# Editing a nanobody against the ubiquitin-conjugating enzyme E2 S

An exposed helix that mixes greasy and charged side chains poses an awkward chemical problem. Covering the greasy ones is favorable, but doing so can strip water from the charges beside them, which then need new partners. Here that surface belongs to the UBC core domain of human ubiquitin-conjugating enzyme E2 S, and the binder is a nanobody.

Target sequence: HIIRLVYKEVTTLTADPPDGIKVFPNEEDLTDLQVTIEGPEGTPYAGGLFRMKLLLGKDFPASPPKGYFLTKIFHPNVGANGEICVNVLKRDWTAELGIRHVLLTIKCLLIHPNPESALNEEAGRLLLENYEEYAARARLLTEIHGG

Starting nanobody: EVQLVESGGGVVQPGGSLRLSCAASGFTFSDKAMSWVRQAPGKGPEWVSSISKDGDITMYADSVKGRFTISRDNSKNTLYLQMNSLRPEDTALYYCAKDMFKELEFLRSSQGTLVTVSS

Co-folded model of the target and the binder:
Amino acid sequence: HIIRLVYKEVTTLTADPPDGIKVFPNEEDLTDLQVTIEGPEGTPYAGGLFRMKLLLGKDFPASPPKGYFLTKIFHPNVGANGEICVNVLKRDWTAELGIRHVLLTIKCLLIHPNPESALNEEAGRLLLENYEEYAARARLLTEIHGG
Amino acid sequence: EVQLVESGGGVVQPGGSLRLSCAASGFTFSDKAMSWVRQAPGKGPEWVSSISKDGDITMYADSVKGRFTISRDNSKNTLYLQMNSLRPEDTALYYCAKDMFKELEFLRSSQGTLVTVSS
């Protein structure tokens, strides 16, 4: 049941991904998706290519997927282990949202980081208190790890 | 073929200074952020410092902040590390890297340069 739903959506995403995103299905496990997201223009992440993993779980789509950046990134909503924290993956999840919406939301999170309840407290603090320092650190890590 | 050749290491007393150099070839040096990594005897690799491709952004490990200065000269394809106020715990083999390596294996394209800080 879940395999049929995931197969259809993943096949569509692989063939027609959102701009700046590529999806790489795992043929051995369709619930474990690897994705690359290009750093959006106008952000400190521009020019970077960020690998991430989206784990759907056996209860998908009843339960939200879990997202992890595999490429190291300096971002308030990304923890030290790469975990991505955003409301669409928690309290705002509904089964009708789908994988495409999750990926677009994560891309938007790179554009509009949320300093409230930051997993990376230093990044959240810098975003609020010294944007130039935040952007400088984010850009440098992007040059080191994303490029 | 990418080549990175480190130099400038040696034996110094605590409180001393050394300036490391890294000569780069085989890639467009000015397009890449560069890093210094060190490995003390019997320990894993430790990131020391990084510098943006334009040289305008630098970062340092907490253990070296205020003592080490990373710089680059893109016209000479050369990366530098000025090390001041050296301590015995800075003793290590120092490498430059154009990308951070995977932590499972530190694959260097060079031999590194040995820094020994002892009385």

All structures and binding effects here come from computation, not from laboratory measurement. Numbering runs sequentially along each chain rather than following an antibody scheme. Each mutant edits the running best, initially the starting nanobody, which has no reliable pose on the target.

## Ser52Asn + Met100Phe + Lys102Tyr

Our model estimates that Ser52Asn + Met100Phe + Lys102Tyr leaves binding as poor as before. An amide in the nanobody's second binding loop and two aromatic rings in its third yield no dependable pose, so the edits are dropped.

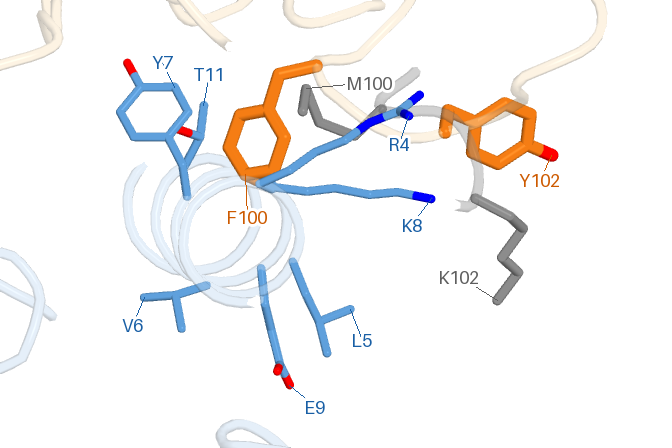
Met100Phe and Lys102Tyr near target Arg4, Tyr7 and Lys8, with the old binder laid onto the new pose, old side chains in gray, new ones in orange and target residues in blue. Here and below, any dashes link polar atoms that lie close in one sampled model; the description keeps to bonds found in a majority of the models.

## Ile57Leu

The Ile57Leu variant is predicted to bind about as poorly as the running best. Moving the branch point of this hydrophobic side chain leaves the nanobody's placement uncertain, and isoleucine stays.

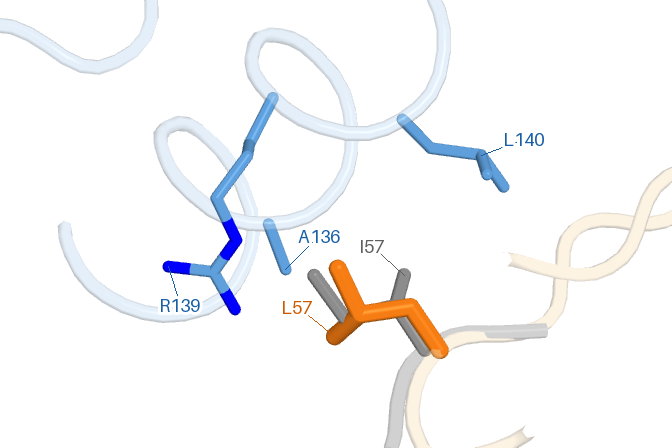
Ile57Leu with target Ala136, Arg139 and Leu140.

## Met100Tyr

Met100Tyr is expected to leave the complex just as weak. A phenol ring replaces a flexible thioether in the third loop, but no trustworthy interface appears, and the edit is set aside.

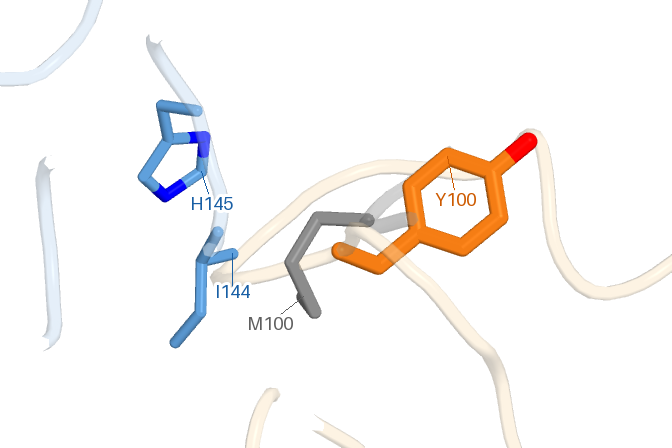
Met100Tyr with target Ile144 and His145.

## Lys102Glu

The way I read the prediction, Lys102Glu is a non-event for binding. Reversing this charge is not enough to settle the nanobody on the target, so the start remains the running best.

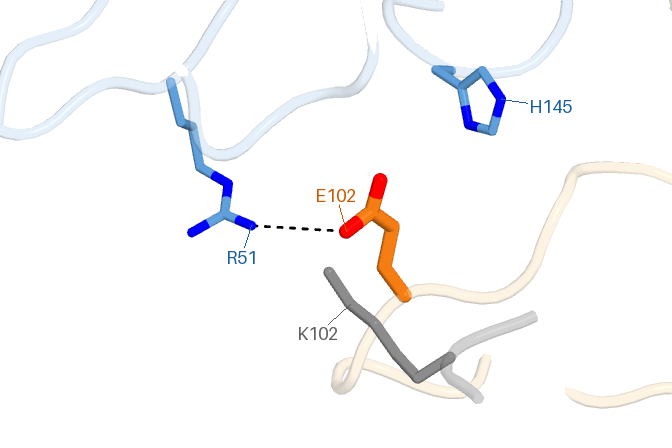
Lys102Glu with target Arg51 and His145.

## Ala33Ile + Met59Phe + Met100Val

For Ala33Ile + Met59Phe + Met100Val, the computed call is no difference. These side chains offer new hydrophobic shapes, but without a credible pose there is no packing to interpret. None is kept.

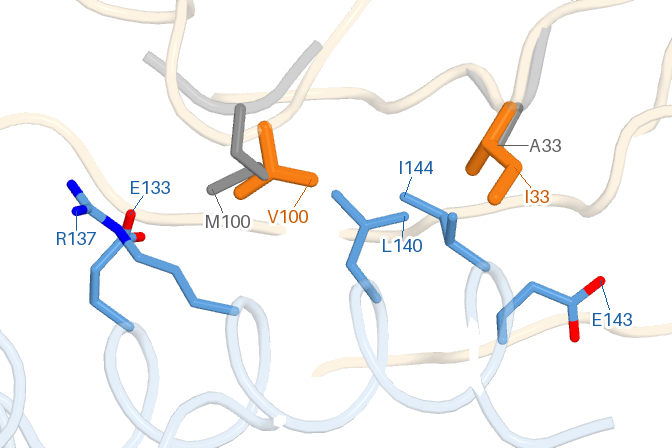
Ala33Ile and Met100Val near target Leu140, Glu143 and Ile144, with the old binder laid onto the new pose.

## Ser50Arg + Ser52Lys + Lys53Asn

Our model estimates that Ser50Arg + Ser52Lys + Lys53Asn does not change binding. Extra positive charge around the second loop leaves the docking unresolved, and the starting sequence stands.

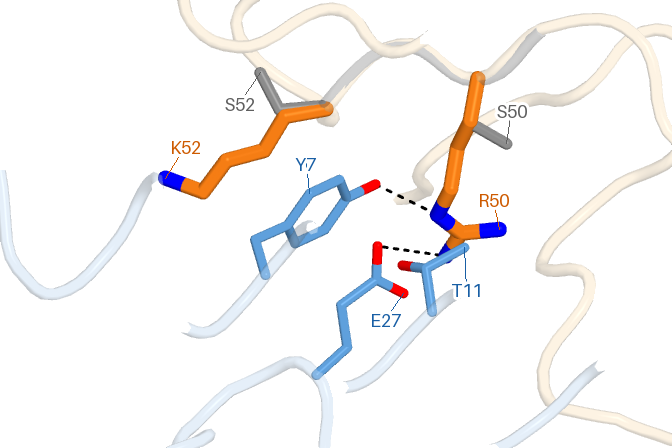
Ser50Arg and Ser52Lys near target Tyr7, Thr11 and Glu27, with the old binder laid onto the new pose.

## Lys32Leu + Ser52Glu + Lys102Tyr

The Lys32Leu + Ser52Glu + Lys102Tyr variant is predicted to bind as weakly as the running best. Removing two lysines and adding an acid shifts the charge the other way, again without a convincing pose. It is discarded.

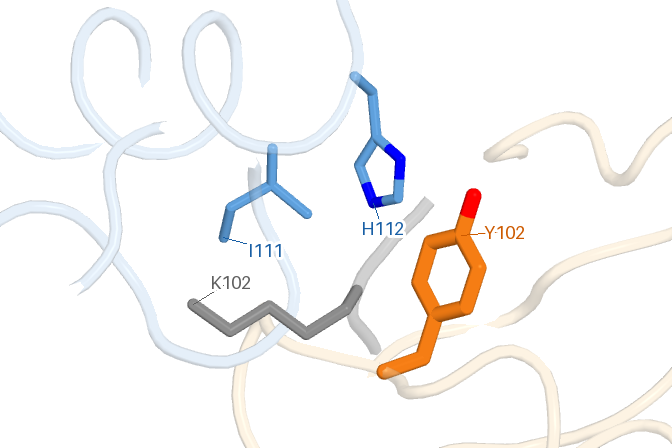
Lys102Tyr near target Ile111 and His112, with the old binder laid onto the new pose.

## Ala33Val + Phe101Glu + Lys102Val

Ala33Val + Phe101Glu + Lys102Val is expected to strengthen the complex, and this mutant becomes the running best. A defined pose emerges, with binder Val33 resting against target Leu140 and Ile144. Binder Glu101 and Val102 make no lasting contact.

The two target residues lie one helical turn apart, forming a greasy patch that plausibly suits a compact, branched valine. Still, the three edits share the credit, and the similar isoleucine at binder position 33 did not help in different company.

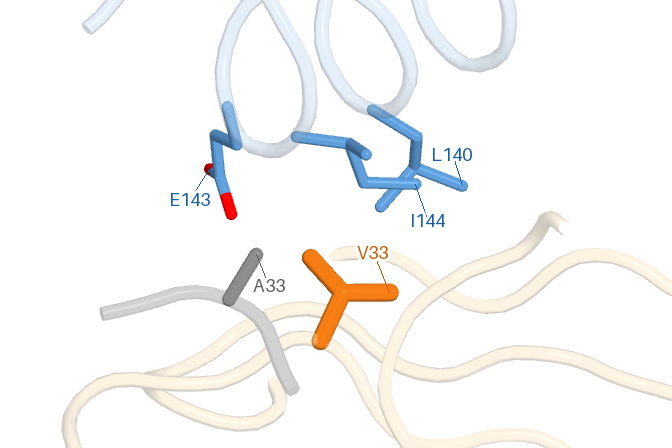
Ala33Val with target Leu140, Glu143 and Ile144.

## Val33Ala + Met100Ala + Glu101Pro

As I read the model, Val33Ala + Met100Ala + Glu101Pro is a loss for binding. In the running best, binder Val33 covers target Leu140 and Ile144, and binder Met100 also leans on that isoleucine. The mutant has no reliable pose and is dropped. Alanines may be too short to cover the patch, while proline could restrict the loop's backbone.

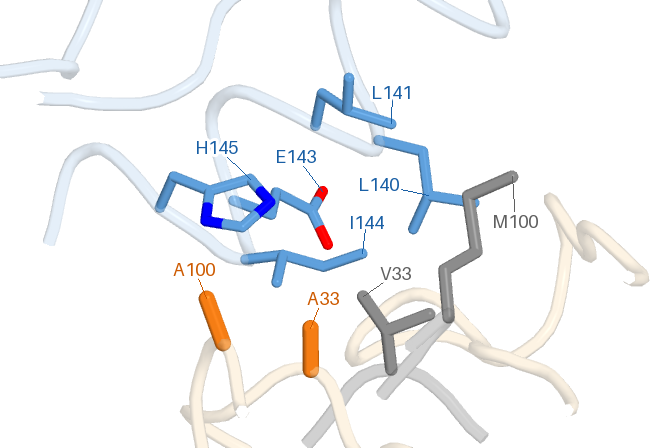
Val33Ala and Met100Ala with target Leu140, Leu141 and Ile144.

## Ile57Leu + Met100Phe + Glu101Lys

For Ile57Leu + Met100Phe + Glu101Lys, the computed call is far worse. Beforehand, binder Ile57 lies against target Ala136, Arg139 and Leu140, and binder Met100 against target Ile144. Afterward, the placement is uncertain. Altered hydrophobic shapes may fit the helix poorly, or the charge reversal may be responsible. The running best stays.

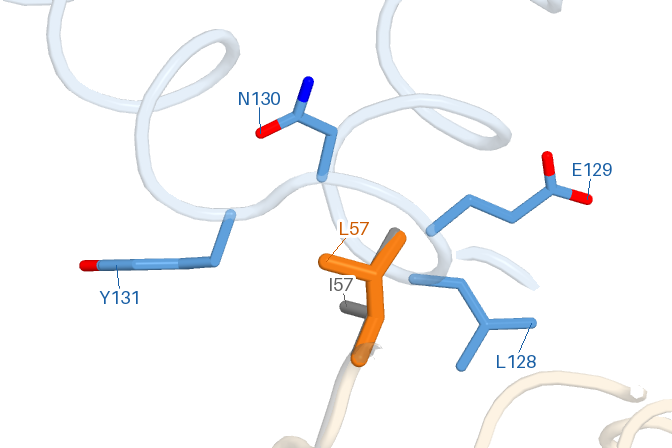
Ile57Leu near target Leu128, Glu129 and Tyr131, with the old binder laid onto the new pose.

## Ser52Ile + Asp56Met + Glu101Thr

Our model estimates that Ser52Ile + Asp56Met + Glu101Thr sharply diminishes binding, so it is not kept. Binder Ser52 only grazes target Leu140 and Glu143, binder Asp56 just brushes target Arg139, and binder Glu101 has no stable partner. Yet replacing them costs the defined pose. Such faint contacts do not explain so large a loss.

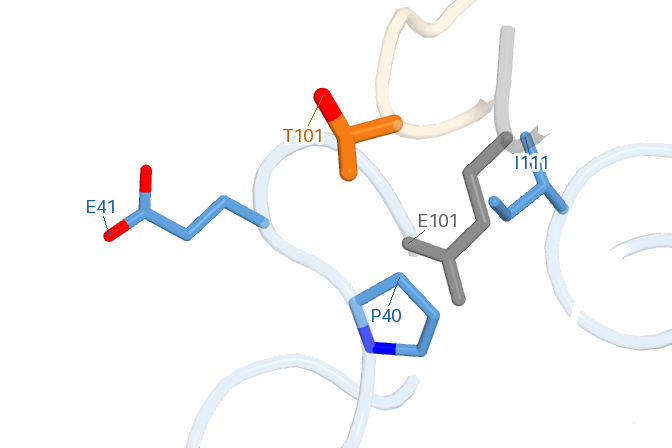
Glu101Thr near target Pro40, Glu41 and Ile111, with the old binder laid onto the new pose.

## Asp56His

The Asp56His variant is predicted to bind more tightly than the running best, and takes its place. The aspartate's glancing contact with target Arg139 disappears, and histidine finds no steady replacement. The gain belongs to this one edit, which removes a negative charge, but the contacts do not reveal why it helps.

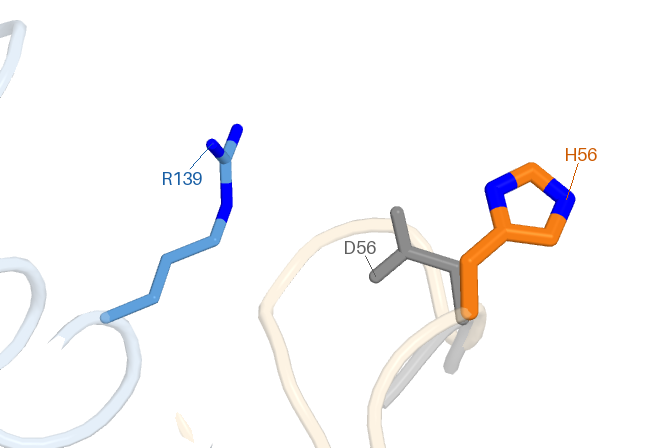
Asp56His with target Arg139.

## Asp54Arg + Glu105Asp + Leu107Asp

Asp54Arg + Glu105Asp + Leu107Asp is expected to leave the complex about as strong as before. None of these binder positions engages the target consistently with either side chain, which fits a neutral result. The edits are not carried forward.

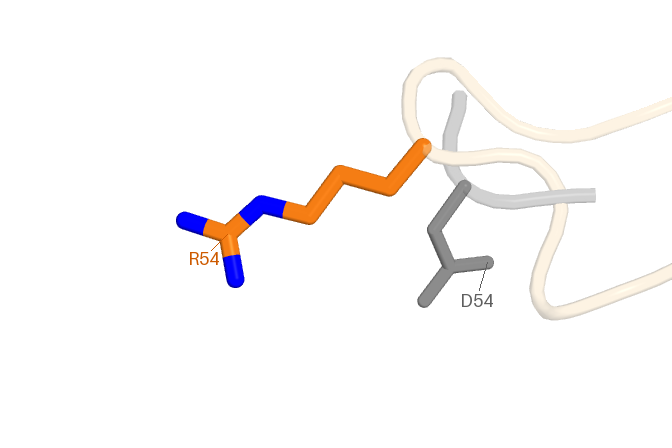
Asp54Arg, with no target residue close enough to draw.

## Asp54Arg

The way I see the prediction, Asp54Arg alone is a large loss for binding, and it is rejected. Binder Asp54 has no regular target partner, yet with arginine the pose becomes unreliable. Contacts cannot explain this, or why the same edit was tolerated alongside two others.

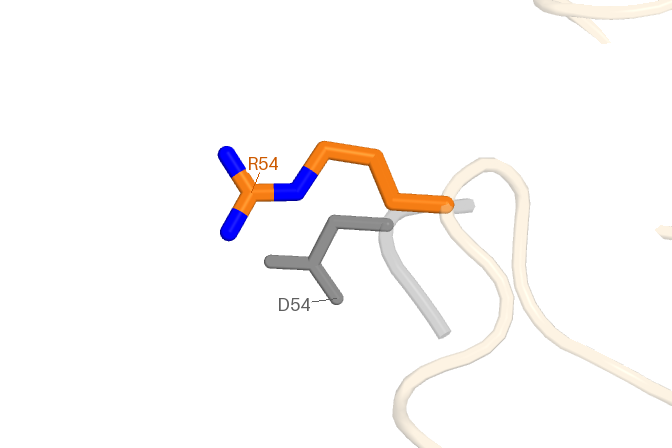
Asp54Arg, with no target residue within drawing range.

## His56Asp + Met100Gln + Glu105Asp

For His56Asp + Met100Gln + Glu105Asp, the modelled call is much worse. Of the three original binder residues, only Met100 holds a steady contact, with target Ile144. The mutant cannot be placed with confidence and is dropped. A polar amide may suit that isoleucine less well, and undoing Asp56His may also cost something, but neither effect is isolated.

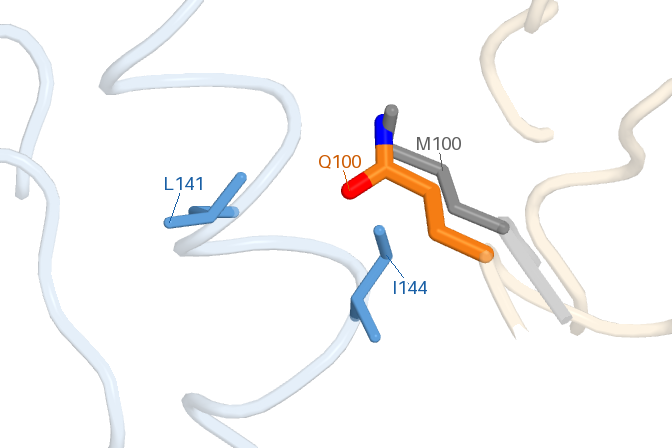
Met100Gln with target Leu141 and Ile144.

## Asp54Arg + His56Asp + Met100Gln

Our model estimates that Asp54Arg + His56Asp + Met100Gln greatly boosts binding, making this the running best. Binder Arg54, like the aspartate before it, has no steady contact. Unlike the histidine, binder Asp56 forms a salt bridge with target Arg139, though it sits near the like charge of target Glu143. Binder Gln100 only skims target Ile144, where methionine had packed.

Meanwhile, the binder's unedited Glu101 gains a salt bridge to target Lys72, in a loop, and settles against both that lysine and target Leu141. Perhaps a looser grip at binder position 100 lets its neighbor reach these partners. That cannot be the whole story, since each of these edits also appears in a mutant that fares far worse. The benefit seems to belong to the combination.

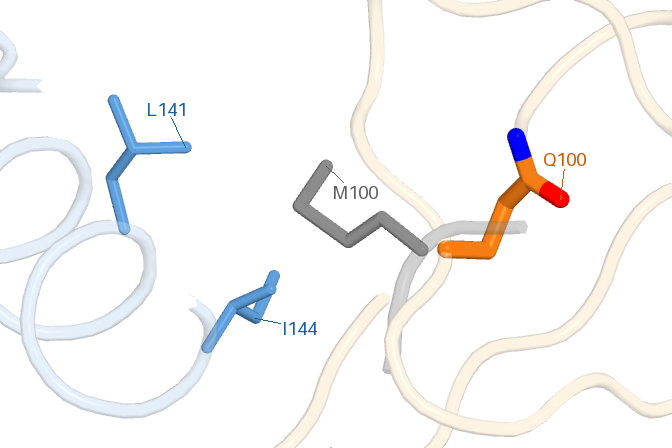
Met100Gln beside target Leu141 and Ile144.

## Val33Ser + Arg54Tyr + Glu101Phe

The Val33Ser + Arg54Tyr + Glu101Phe variant is predicted to bind far less tightly than the running best. It loses its defined pose and is discarded.

Binder Val33 normally nestles against target Leu140, Glu143 and Ile144, where a small polar serine is probably a poor substitute. Binder Glu101 pairs with target Lys72 and hydrogen-bonds to target His145, and a phenyl ring can replace neither bond. Binder position 54 lacks steady contacts but has been sensitive before, so any of the edits could contribute.

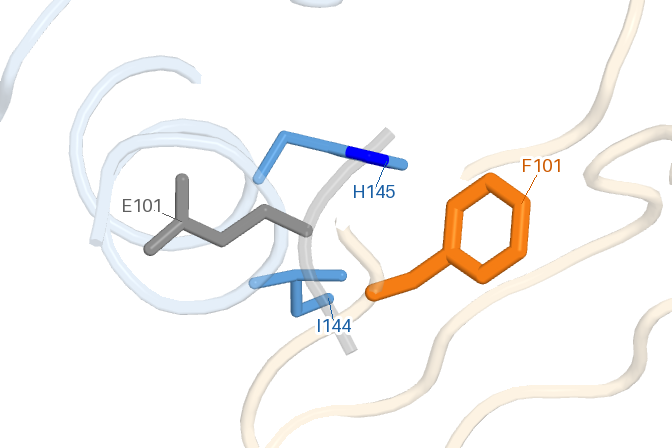
Glu101Phe near target Ile144 and His145, with the old binder laid onto the new pose.

## Glu101Tyr

Glu101Tyr is expected to weaken the complex, so glutamate stays. Tyrosine does find partners, hydrogen-bonding to target Arg137 and lying against target Leu140 and Leu141. However, the salt bridge to target Lys72 and the hydrogen bond to target His145 vanish, and binder Ile57 loses its packing against target Arg139. The likely lesson is that a carboxylate suits this spot better than an aromatic ring, even one that makes contacts of its own.

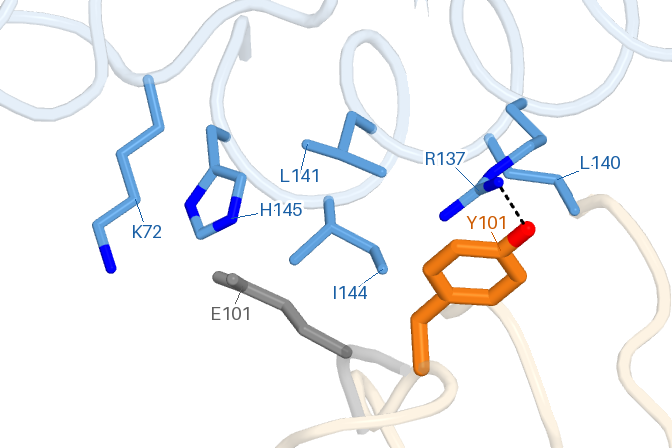
Glu101Tyr with target Lys72, Arg137, Leu140, Leu141 and His145.

## The resulting design

The best design overall carries Ala33Val + Asp54Arg + Met100Gln + Phe101Glu + Lys102Val, with binder position 56 back at its original aspartate. It is predicted to bind far better than the start, and its modelled interface is moderately confident.

Final sequence: EVQLVESGGGVVQPGGSLRLSCAASGFTFSDKVMSWVRQAPGKGPEWVSSISKRGDITMYADSVKGRFTISRDNSKNTLYLQMNSLRPEDTALYYCAKDQEVELEFLRSSQGTLVTVSS

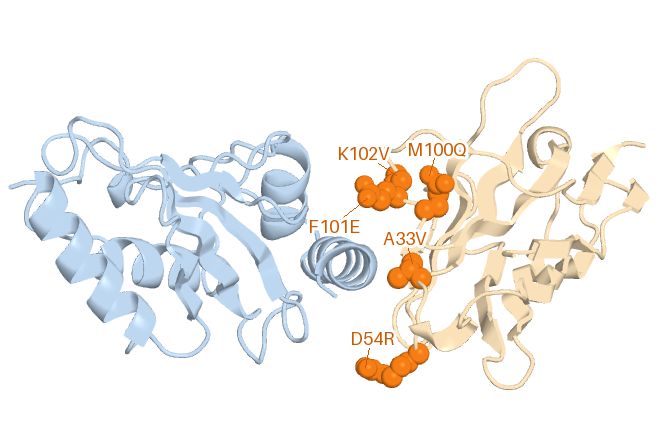
The whole final complex, with the target in pale blue, the binder in pale orange and side chains that differ from the start as orange spheres.

## What this target wants from a binder

The predictions favor hydrophobic cover for the helix around target Leu140 and Ile144. The binder supplies it with a compact Val33, joined on target Leu140 by its own Ile57 and Met59. Binder Asp99 also rests on target Ile144, and binder Lys53 makes backbone-mediated hydrogen bonds with target Glu143.

Around that patch, they favor complementary charges: binder Glu101 with target Lys72, binder Asp56 with target Arg139, and binder Lys65 with target Glu133. Glutamate at 101 has the most direct support. The lysine at 65 was never varied, and histidine beat aspartate at 56 in one background.

They argue against an aromatic ring at binder position 101 and, on the evidence of combined edits only, against shrinking position 33 to alanine or serine. Binder positions 54, 56 and 100 are best judged together, because an edit that hurts predicted binding in one setting can be part of a large gain in another.